The target is an XAC2610-related protein from Flavobacterium.

Target sequence: MKIAILYILILFSANCFSQKNIEFYQKDQTKIKINLPKDSEKLEVQTSKNNKPQIILNIEISGSITGKESNIKIEDYNFDGYKDFSVYHTDDGMGVYRVYQIFIYNPANGLFKEAKIPSDSSPQCSEFCDVAINKKDKTFESTCRGAARWHTDRWKFNKNNKLTLLKSKSE

Starting antibody Fv, numbered sequentially along each chain: VH: QVQLKESGPGLVAPSQSLSITCTVSGFSSDRIAVNWVRQPPEKGLEWLGMISSDGDTAYNSALKSRLSITKDNSKSQVFLKMNSLQTDDTARYYCAMVGMDKGFEYWGQGTLVTVSA VL: NIMMTQSPSSLAVSAGEKVTMSCKSSQSLLLKRRGINLLAWYQQKPGQSPKLLIYWASKRYSGVPDRFTGSGSGTDFTLTINSVQTEDLAVYYCHQLYSLYTFGGGTKLEIK

The two are predicted to dock like this:
């Protein structure tokens, strides 16, 4: 009996260390589970609102030459009170910043949608980099390096969850 | 303007260690990655390794056991150390900097290191 | 490590002629999500440091004359000089920025 209990605990611990699993509740008590397997270009989102998982494809997993893995961050990027998430990886060539894919929650259907840089915008950064929330202004900043200068793009979601580039600066 | 300048010992005896300093000016060294590249006389370029802005390193796998890259951000300096030098380690040693994923935009002039008895 | 193979190792042409040189990688350099290839070309004139010519396989770096053209994708890449000038005497290197940043062996261009 004691040996069997220890054997079970060891197995559960080993499984937890082999992949990224994030659980949280939305403010309406919807349960969200995100699973990103190691070295996977897709992730699964399970929600108590839906009986089938959402499969999100095209997760960038470009190899880190320093051995850094992709990670998941939970934030409210559009400031609607619901939790969103991002997936980020490290750009080894720069070693200075992380490249983000941002996924916005829709509380009506329980699904997440990737927020991409709008084609009609002119940001200084071609990706979302080192993303930081500004809660006071309800914006987020993306900061990248190009030609030995730092560039910062400030973004805001409008009421339709469309991204607007508010300003860019270089230093 | 951003500038990189290497300084090294010039002449080194076999079996000794090499130490080369890359001094970065015109930009903060705590915000960039620095790469080391060497070029033997009349031969091609060989990437040696790099140090990221947060201090993580990666090395050419063939040379990894002999290399160490470190930095001192307060002095805007990056250091290359190579152990157990042999005559075929004679080369011009460059430091270089990447601008976004575009390639090595900035190069120093390089410093010649001769390994000879 | 990603192996980078350049050919030819050297060539000689007259001014005004068109030159092409090849670079092959042992694995794809295509970053699928962005649709770009992490491949650069450098020019190294005698006694000088290398200079960036082409990035993302096909984009000309600032100040590079339009006679320099990069092409290719995945594992096969080409640098073309459409009308060689005497100042183009150099060794040309390809360079991958996908992982551990290896260089090709170089192609030496001489002007007759």
């Amino acid at each position: 009996m004691k040996i069997a209990i220890l054997y079970i605990l060891i197995l559960f611990s080993a499984n937890c260390f082999s992949q990224k699993n994030i659980e949280f509740y939305q403010k309406d008590q919807t349960k969200i589970k995100i699973n990103l397997p190691k070295d996977s270009e897709k992730l699964e989102v399970q929600t108590s609102k839906n009986n089938k998982p959402q499969i999100i494809l095209n997760i960038e997993i470009s190899g880190s030459i320093t051995g850094k893995e992709s990670n998941i961050k939970i934030e409210d990027y559009n400031f609607d009170g619901y939790k969103d998430f991002s997936v980020y990886h490290t750009d080894d060539g720069m070693g200075v910043y992380r490249v983000y894919q941002i996924f916005i929650y829709n509380p009506a259907n329980g699904l997440f949608k990737e927020a991409k840089i709008p084609s009609d915008s002119s940001p200084q950064c071609s990706e979302f980099c080192d993303v930081a929330i500004n809660k006071k202004d309800k914006t987020f900043e993306s900061t990248c390096r190009g030609a030995a200068r730092w560039h910062t793009d400030r973004w805001k979601f409008n009421k339709n969850n469309k991204l607007t580039l508010l300003k860019s600066k270089s230093e | 303007q951003v500038q990189l300048k290497e300084s090294g010992p010039g002449l080194v005896a076999p079996s000794q260690s090499l130490s080369i300093t890359c001094t970065v000016s015109g930009f903060s060294s705590d915000r960039i990655a620095v790469n080391w590249v060497r070029q033997p006389p009349e031969k091609g370029l060989e990437w040696l390794g790099m140090i990221s802005s947060d201090g993580d390193t990666a090395y050419n796998s063939a040379l990894k056991s002999r290399l160490s890259i470190t930095k001192d951000n307060s002095k805007s300096q990056v250091f290359l150390k190579m152990n157990s030098l042999q005559t075929d380690d004679t080369a011009r040693y460059y430091c270089a900097m990447v601008g976004m994923d575009k390639g090595f935009e900035y190069w120093g002039q390089g410093t010649l290191v001769t390994v000879s008895a | 490590n990603i192996m980078m193979t350049q050919s030819p190792s050297s060539l000689a042409v007259s001014a005004g002629e068109k030159v092409t040189m090849s670079c092959k990688s042992s694995q794809s350099l295509l970053l699928k999500r962005r649709g770009i290839n992490l491949l650069a070309w450098y020019q190294q004139k005698p006694g000088q440091s290398p200079k960036l010519l082409i990035y993302w396989a096909s984009k000309r770096y600032s100040g590079v004359p339009d006679r320099f053209t990069g092409s290719g994708s995945g594992t096969d890449f080409t640098l073309t000089i459409n009308s060689v000038q005497t100042e183009d005497l150099a060794v040309y290197y390809c360079h991958q920025l996908y992982s551990l940043y290896t260089f090709g062996g170089g192609t030496k261009l001489e002007i007759k």

All structures and outcomes here are computed predictions, and none has been measured in an experiment.

The first design makes the heavy-chain substitution p.Tyr106Ile in CDR-H3, where the tyrosine rests against target Ala148. In the prediction, this seems to hurt binding. The variant cannot be placed on the target with confidence, so its contacts are unknown. A short, branched side chain may be unable to cover the surface that the flat ring covers. The starting Fv remains the reference, the best design so far and the one on which the next is built.

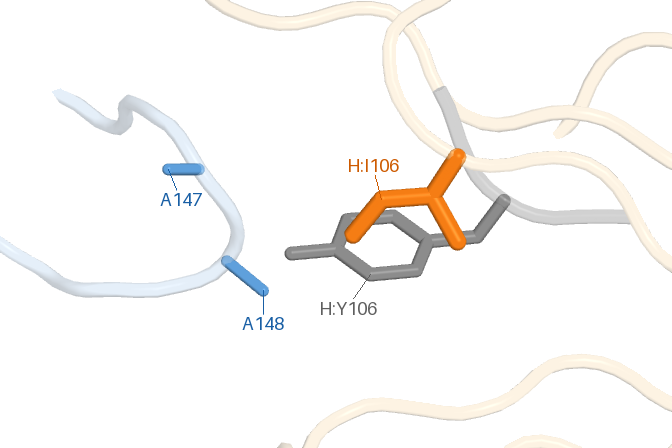
Heavy-chain p.Tyr106Ile is shown near target Ala147 and Ala148, with the old side chain in gray, the new one in orange and target residues in blue. The close-ups each come from a single predicted structure, whose polar contacts are dashed; the text follows the consensus of the predictions, so the two can differ.

Light-chain p.Leu100Phe changes a CDR-L3 leucine that only grazes target Ile65. The predicted hold on the target is neither tighter nor looser. The phenylalanine packs against Ile65, and heavy-chain Trp47 now does too. Added hydrophobic contact does not always bring a gain, and the contacts do not show why it brings none here. The reference keeps its leucine.

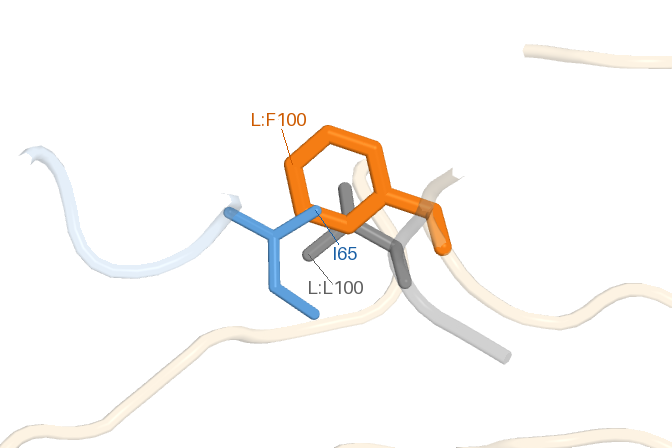
Light-chain p.Leu100Phe is shown beside target Ile65.

In CDR-H2, heavy-chain p.Ser52Thr adds a methyl group to a serine in marginal contact with target Gly95. By the prediction, it probably impairs binding. No reliable pose emerges. Threonine keeps the hydroxyl but branches next to the backbone, so a lack of room is a plausible cause. The serine stays.

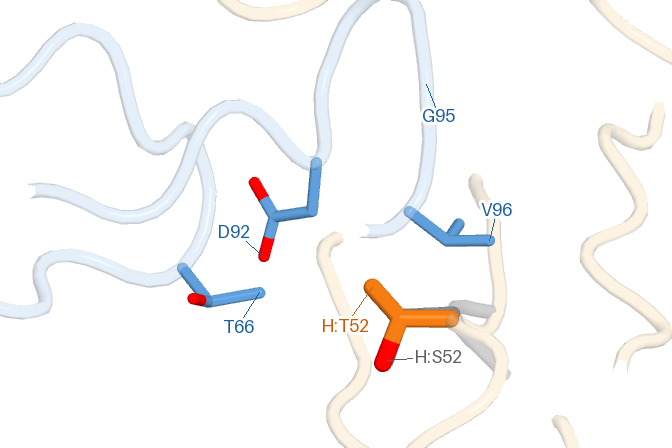
Heavy-chain p.Ser52Thr is shown with target Thr66, Asp92, Gly95 and Val96.

Heavy-chain p.Asp101His replaces a CDR-H3 aspartate that lies close to another negative charge, target Asp91. With this substitution, binding is expected to improve. The histidine makes no steady contact of its own, but the pose shifts: heavy-chain Lys102 forms a salt bridge with target Asp91, and heavy-chain Phe27 gains contact with target Ala147. The benefit likely comes from removing a repulsion, which lets the neighboring lysine pair with the target's acid. This design becomes the reference.

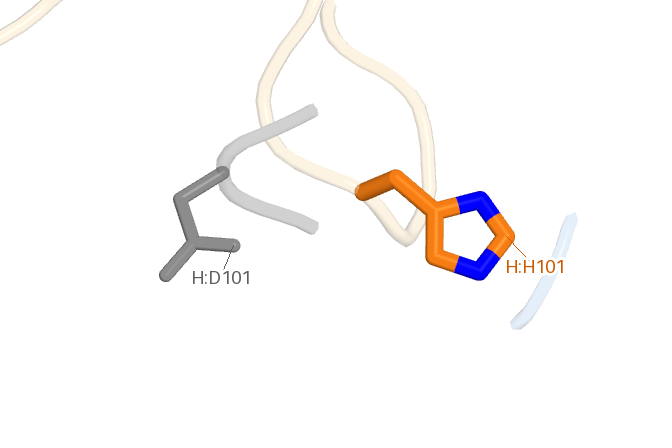
Heavy-chain p.Asp101His is shown with the earlier binder superimposed on the new pose.

Light-chain p.Arg34Ile alters a CDR-L1 arginine that lies against target Glu60 and Glu127 and forms a salt bridge with the latter. The computed result is a large regression from the reference. The variant has no dependable placement. Isoleucine has neither the charge nor the reach of arginine, and it probably leaves this acidic patch short of a partner. The arginine is retained.

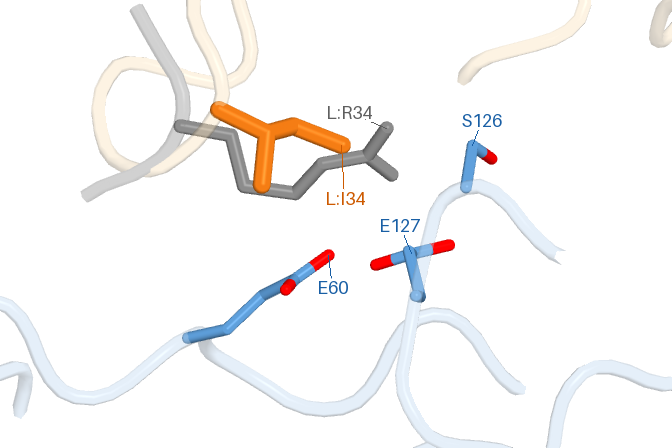
Light-chain p.Arg34Ile is shown with target Glu60, Ser126 and Glu127.

Heavy-chain p.Gly99Phe puts an aromatic ring on a CDR-H3 residue that just brushes target Met94. The change seems to hurt predicted binding badly, and the bound arrangement becomes uncertain. The ring may not fit, or the loop may need a backbone shape that only glycine adopts easily. Light contact is no proof of empty space nearby. The reference is unchanged.

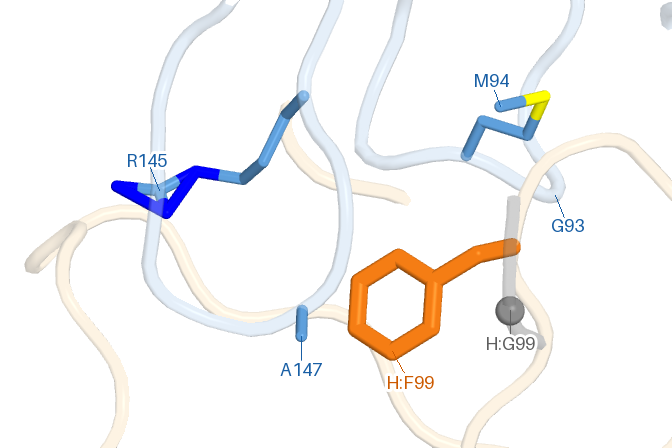
Heavy-chain p.Gly99Phe is overlaid on the earlier design's pose, with target Gly93, Met94, Arg145 and Ala147.

Heavy-chain p.Ala58Ile enlarges a CDR-H2 alanine that sits against target Ile65. As modelled, this seems to do great harm to binding. There is no trustworthy complex to inspect. Although both alanine and isoleucine are chemically suited to a hydrophobic neighbor, the methyl group may already fill the available space. The alanine stays.

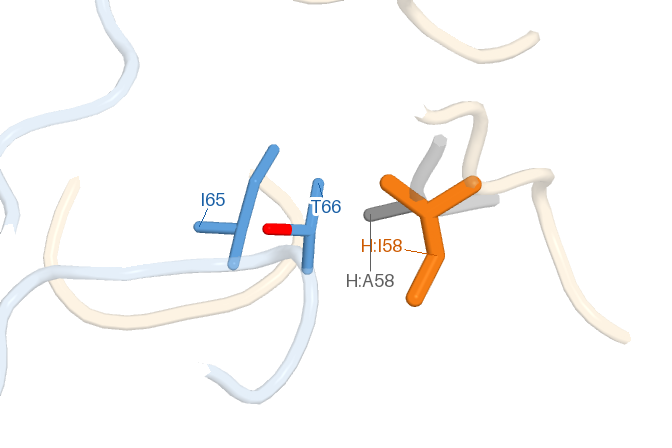
Heavy-chain p.Ala58Ile is shown beside target Ile65 and Thr66.

Heavy-chain p.Ser53Gly removes a CDR-H2 side chain. The serine packs against target Gly95 and hydrogen-bonds to its backbone. The predicted hold on the target becomes tighter. The glycine bonds to Gly95 directly, backbone to backbone. Elsewhere, heavy-chain Ala33 meets target Gly93 and light-chain Lys32 regains its starting salt bridge with target Glu41, while heavy-chain Tyr106 loses contact with target Ala147. Having no side chain probably lets the loop settle closer to the target's main chain. The new reference carries Gly53 along with His101 in its heavy chain.

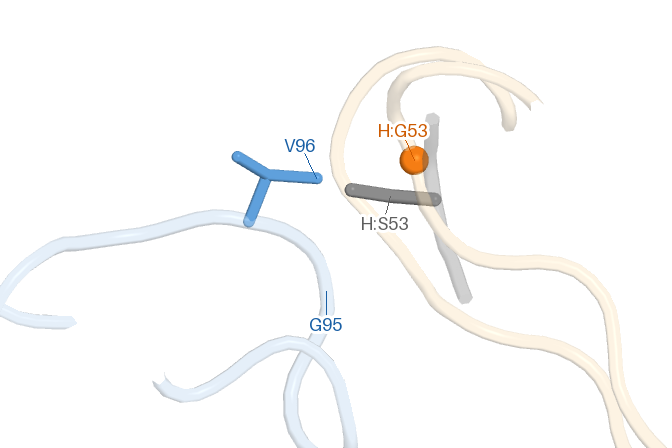
Heavy-chain p.Ser53Gly is shown with target Gly95 and Val96.

One position along, heavy-chain p.Asp54Tyr replaces an aspartate that forms a salt bridge with target Lys68 and touches target Val96. The prediction is that this probably impairs binding severely. No convincing pose is found. Tyrosine cannot supply the negative charge that complements the lysine, and its bulk may also crowd the loop. The substitution is dropped.

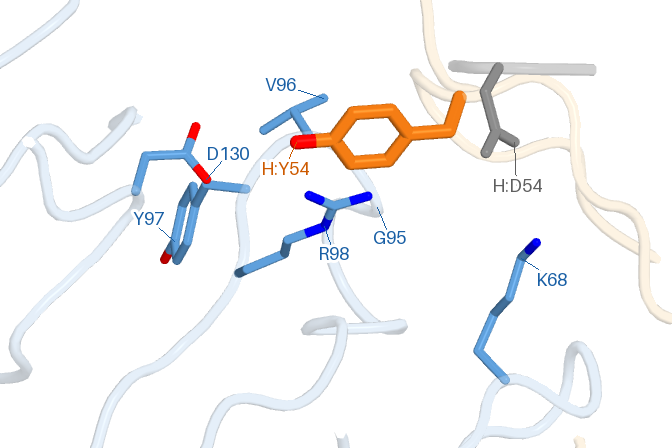
Heavy-chain p.Asp54Tyr is shown among target residues including Lys68, Val96, Arg98 and Asp130.

Heavy-chain p.Gly53Arg puts a long, charged side chain on the glycine that bonds to the backbone of target Gly95. With arginine here, binding is expected to weaken greatly. The arginine packs against target Val96, hydrogen-bonds to its backbone and forms a salt bridge with target Asp130, while light-chain Tyr101 gains a hydrogen bond to the backbone of target Gly93. However, the backbone bond to Gly95 disappears, heavy-chain Asp54 loses target Lys68 and Val96, and heavy-chain Ala33 loses target Gly93. The arginine appears to make its attractive contacts at the expense of its neighbors. The reference keeps glycine.

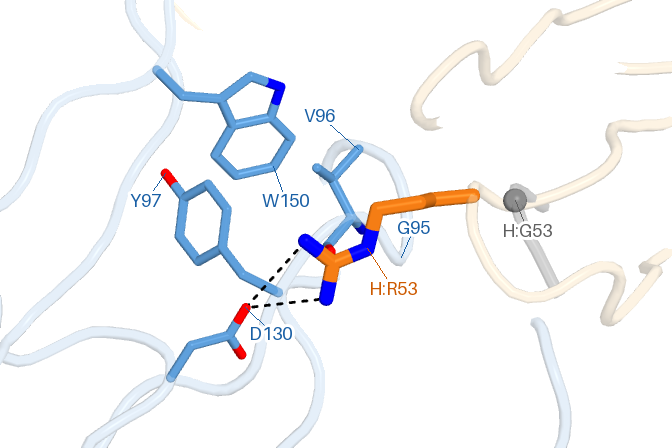
Heavy-chain p.Gly53Arg is shown with target Gly95, Val96, Tyr97, Asp130 and Trp150.

Light-chain p.Tyr101Phe takes the hydroxyl off a CDR-L3 tyrosine that leans on target Ile65. Predicted binding falls far below that of the reference, and the variant's position on the target is unresolved. The packing contact does not explain this, since the ring remains. The tyrosine hydrogen-bonds to the backbone of target Gly93 in some other designs, including the starting one, so the hydroxyl may have a polar role that the reference does not show. Tyrosine is retained.

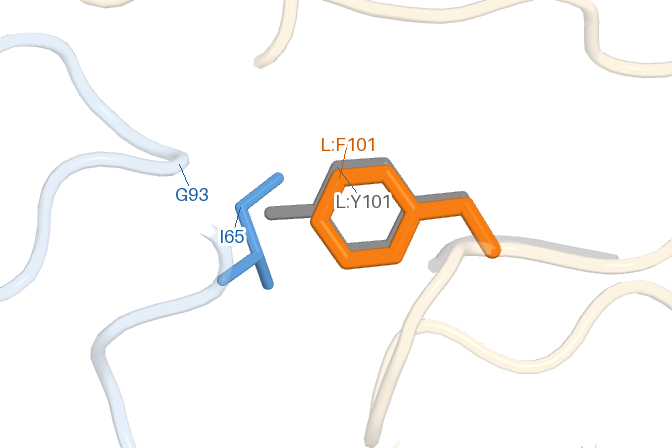
Light-chain p.Tyr101Phe is overlaid on the earlier design's pose, with target Ile65 and Gly93.

In CDR-H1, heavy-chain p.Ile32Phe changes a residue in glancing contact with target Met94, Gly95 and Arg145. The change seems to help predicted binding. The phenylalanine itself only skims Gly95, and the gains lie elsewhere. Heavy-chain Ser28 now hydrogen-bonds to the backbone of target Ala148, and light-chain Arg33 packs against target Glu60, although heavy-chain Ala33 loses target Gly93. The effect is probably indirect, with the larger ring adjusting how CDR-H1 sits. Phe32 joins the reference.

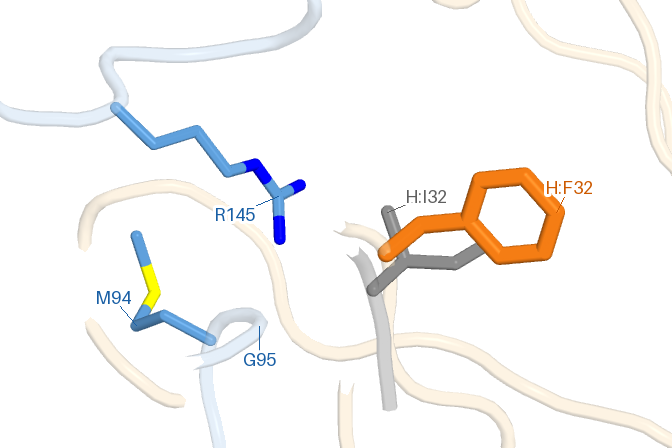
Heavy-chain p.Ile32Phe is shown with target Met94, Gly95 and Arg145.

Heavy-chain p.Asp56His replaces a CDR-H2 aspartate that touches target Thr66 and forms a salt bridge with target Lys68. In the modelled complex, this seems to hurt binding. The histidine packs against both residues, and heavy-chain Arg31 gains contact with target Val96, but the salt bridge is gone. Packing by a mostly neutral ring is apparently a poor exchange for a charge pair. The aspartate stays.

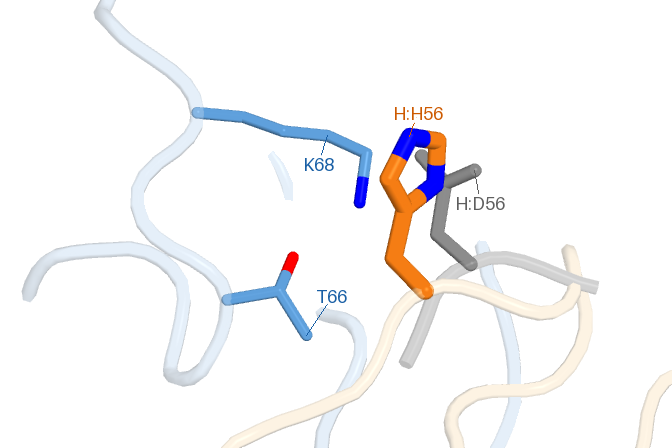
Heavy-chain p.Asp56His is shown beside target Thr66 and Lys68.

Heavy-chain p.Gly53Ala adds just a methyl group to the glycine paired with the backbone of target Gly95. The predicted hold is looser. The alanine packs against target Gly95 and Val96, but the backbone hydrogen bond is lost. Serine, arginine and alanine all lack that main-chain pairing and all fare worse than glycine, which suggests that even a small side chain disturbs the approach. The reference stands.

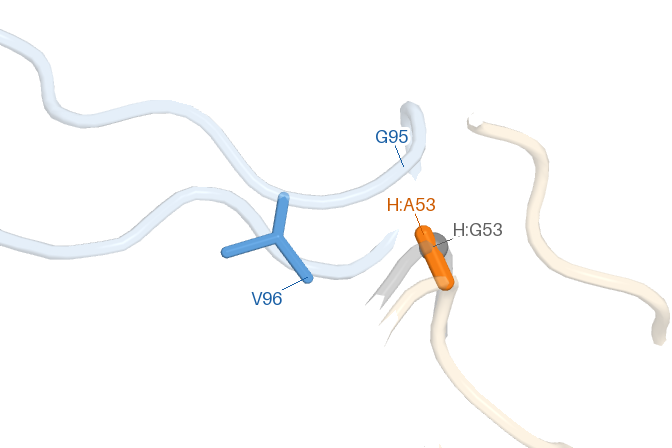
Heavy-chain p.Gly53Ala is shown with target Gly95 and Val96.

Heavy-chain p.Arg31Met changes a CDR-H1 arginine that hydrogen-bonds to the backbone of target Val96 and forms a salt bridge with target Asp130. As computed, it probably impairs binding. The methionine packs against Val96, and its backbone hydrogen-bonds to target Arg145, but the arginine's polar contacts are lost. Heavy-chain Phe27 also loses its packing on target Ala148, and the backbone pairings of heavy-chain Ser28 with target Ala148 and heavy-chain Gly53 with target Gly95 break. The arginine may therefore anchor the surrounding loops, and it remains in the reference.

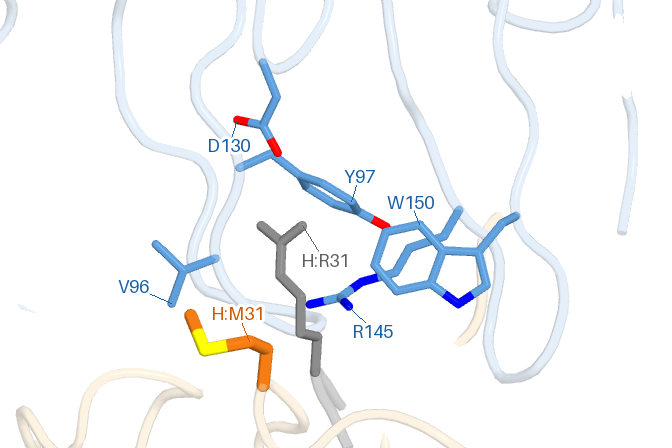
Heavy-chain p.Arg31Met is shown with target Val96, Tyr97, Asp130, Arg145 and Trp150.

Heavy-chain p.Met100Glu places a charge in CDR-H3, where the methionine lies against target Gly146. Predicted binding is about level with the reference. The glutamate keeps that contact and adds a hydrogen bond to the backbone of target Ala147. The cost of drawing a charged group out of water may cancel the gain. The substitution is not carried forward.

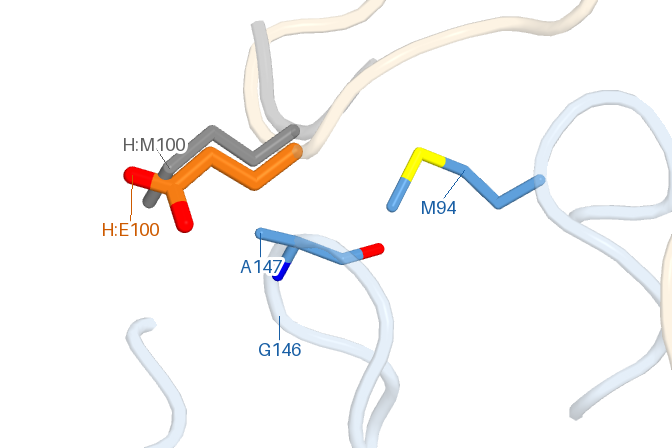
Heavy-chain p.Met100Glu is shown with target Met94, Gly146 and Ala147.

The best design overall is heavy-chain p.Ile32Phe/p.Ser53Gly/p.Asp101His, with the light chain unchanged. It is predicted to bind far better than the starting Fv, though confidence in its modelled interface is only moderate.

Final sequence: VH: QVQLKESGPGLVAPSQSLSITCTVSGFSSDRFAVNWVRQPPEKGLEWLGMISGDGDTAYNSALKSRLSITKDNSKSQVFLKMNSLQTDDTARYYCAMVGMHKGFEYWGQGTLVTVSA VL: NIMMTQSPSSLAVSAGEKVTMSCKSSQSLLLKRRGINLLAWYQQKPGQSPKLLIYWASKRYSGVPDRFTGSGSGTDFTLTINSVQTEDLAVYYCHQLYSLYTFGGGTKLEIK

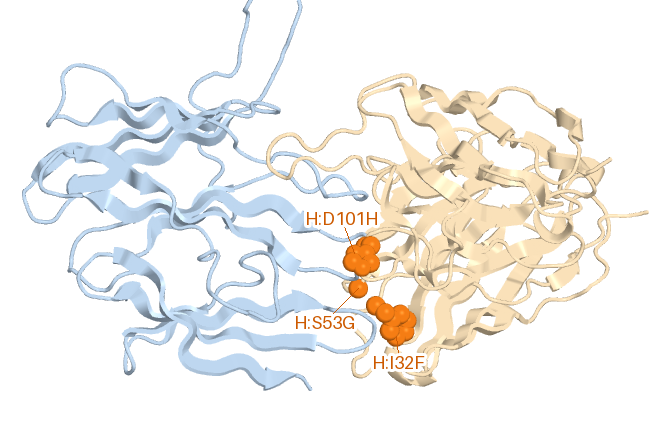
The whole final complex is shown with the target in pale blue, the binder in pale orange and the side chains that differ from the start as orange spheres.

Against this target, the predictions favor a binder that matches the local charges. Positive side chains face the target's acids: light-chain Lys32 pairs with Glu41, light-chain Arg33 with Glu60, Glu114 and Glu127, light-chain Arg34 with Glu60, heavy-chain Arg31 with Asp130, and heavy-chain Lys102 with Asp91. Heavy-chain Asp54 and Asp56 supply the negative charge for target Lys68. Heavy-chain position 101, which starts out near target Asp91, does better with histidine than with aspartate.

They also favor a close approach to the target's loops. Heavy-chain Gly53 and Ser28 bond to the backbones of target Gly95 and Ala148, respectively, and the backbone of heavy-chain Val98 bonds to target Arg145. The small heavy-chain residues Ser52, Ala58 and Gly99 each do better than the larger replacement tried. Aromatic rings are preferred at heavy-chain Phe32 and Tyr106, while heavy-chain Phe27 covers target Arg145 and Ala148. Light-chain Tyr101, with its hydroxyl intact, joins heavy-chain Met50 and Ala58 around target Ile65.

By these predictions, the things to avoid are neutralizing established salt bridges, restoring the acid near target Asp91, giving heavy-chain position 53 a side chain, and adding bulk where a small residue already lies close to the target.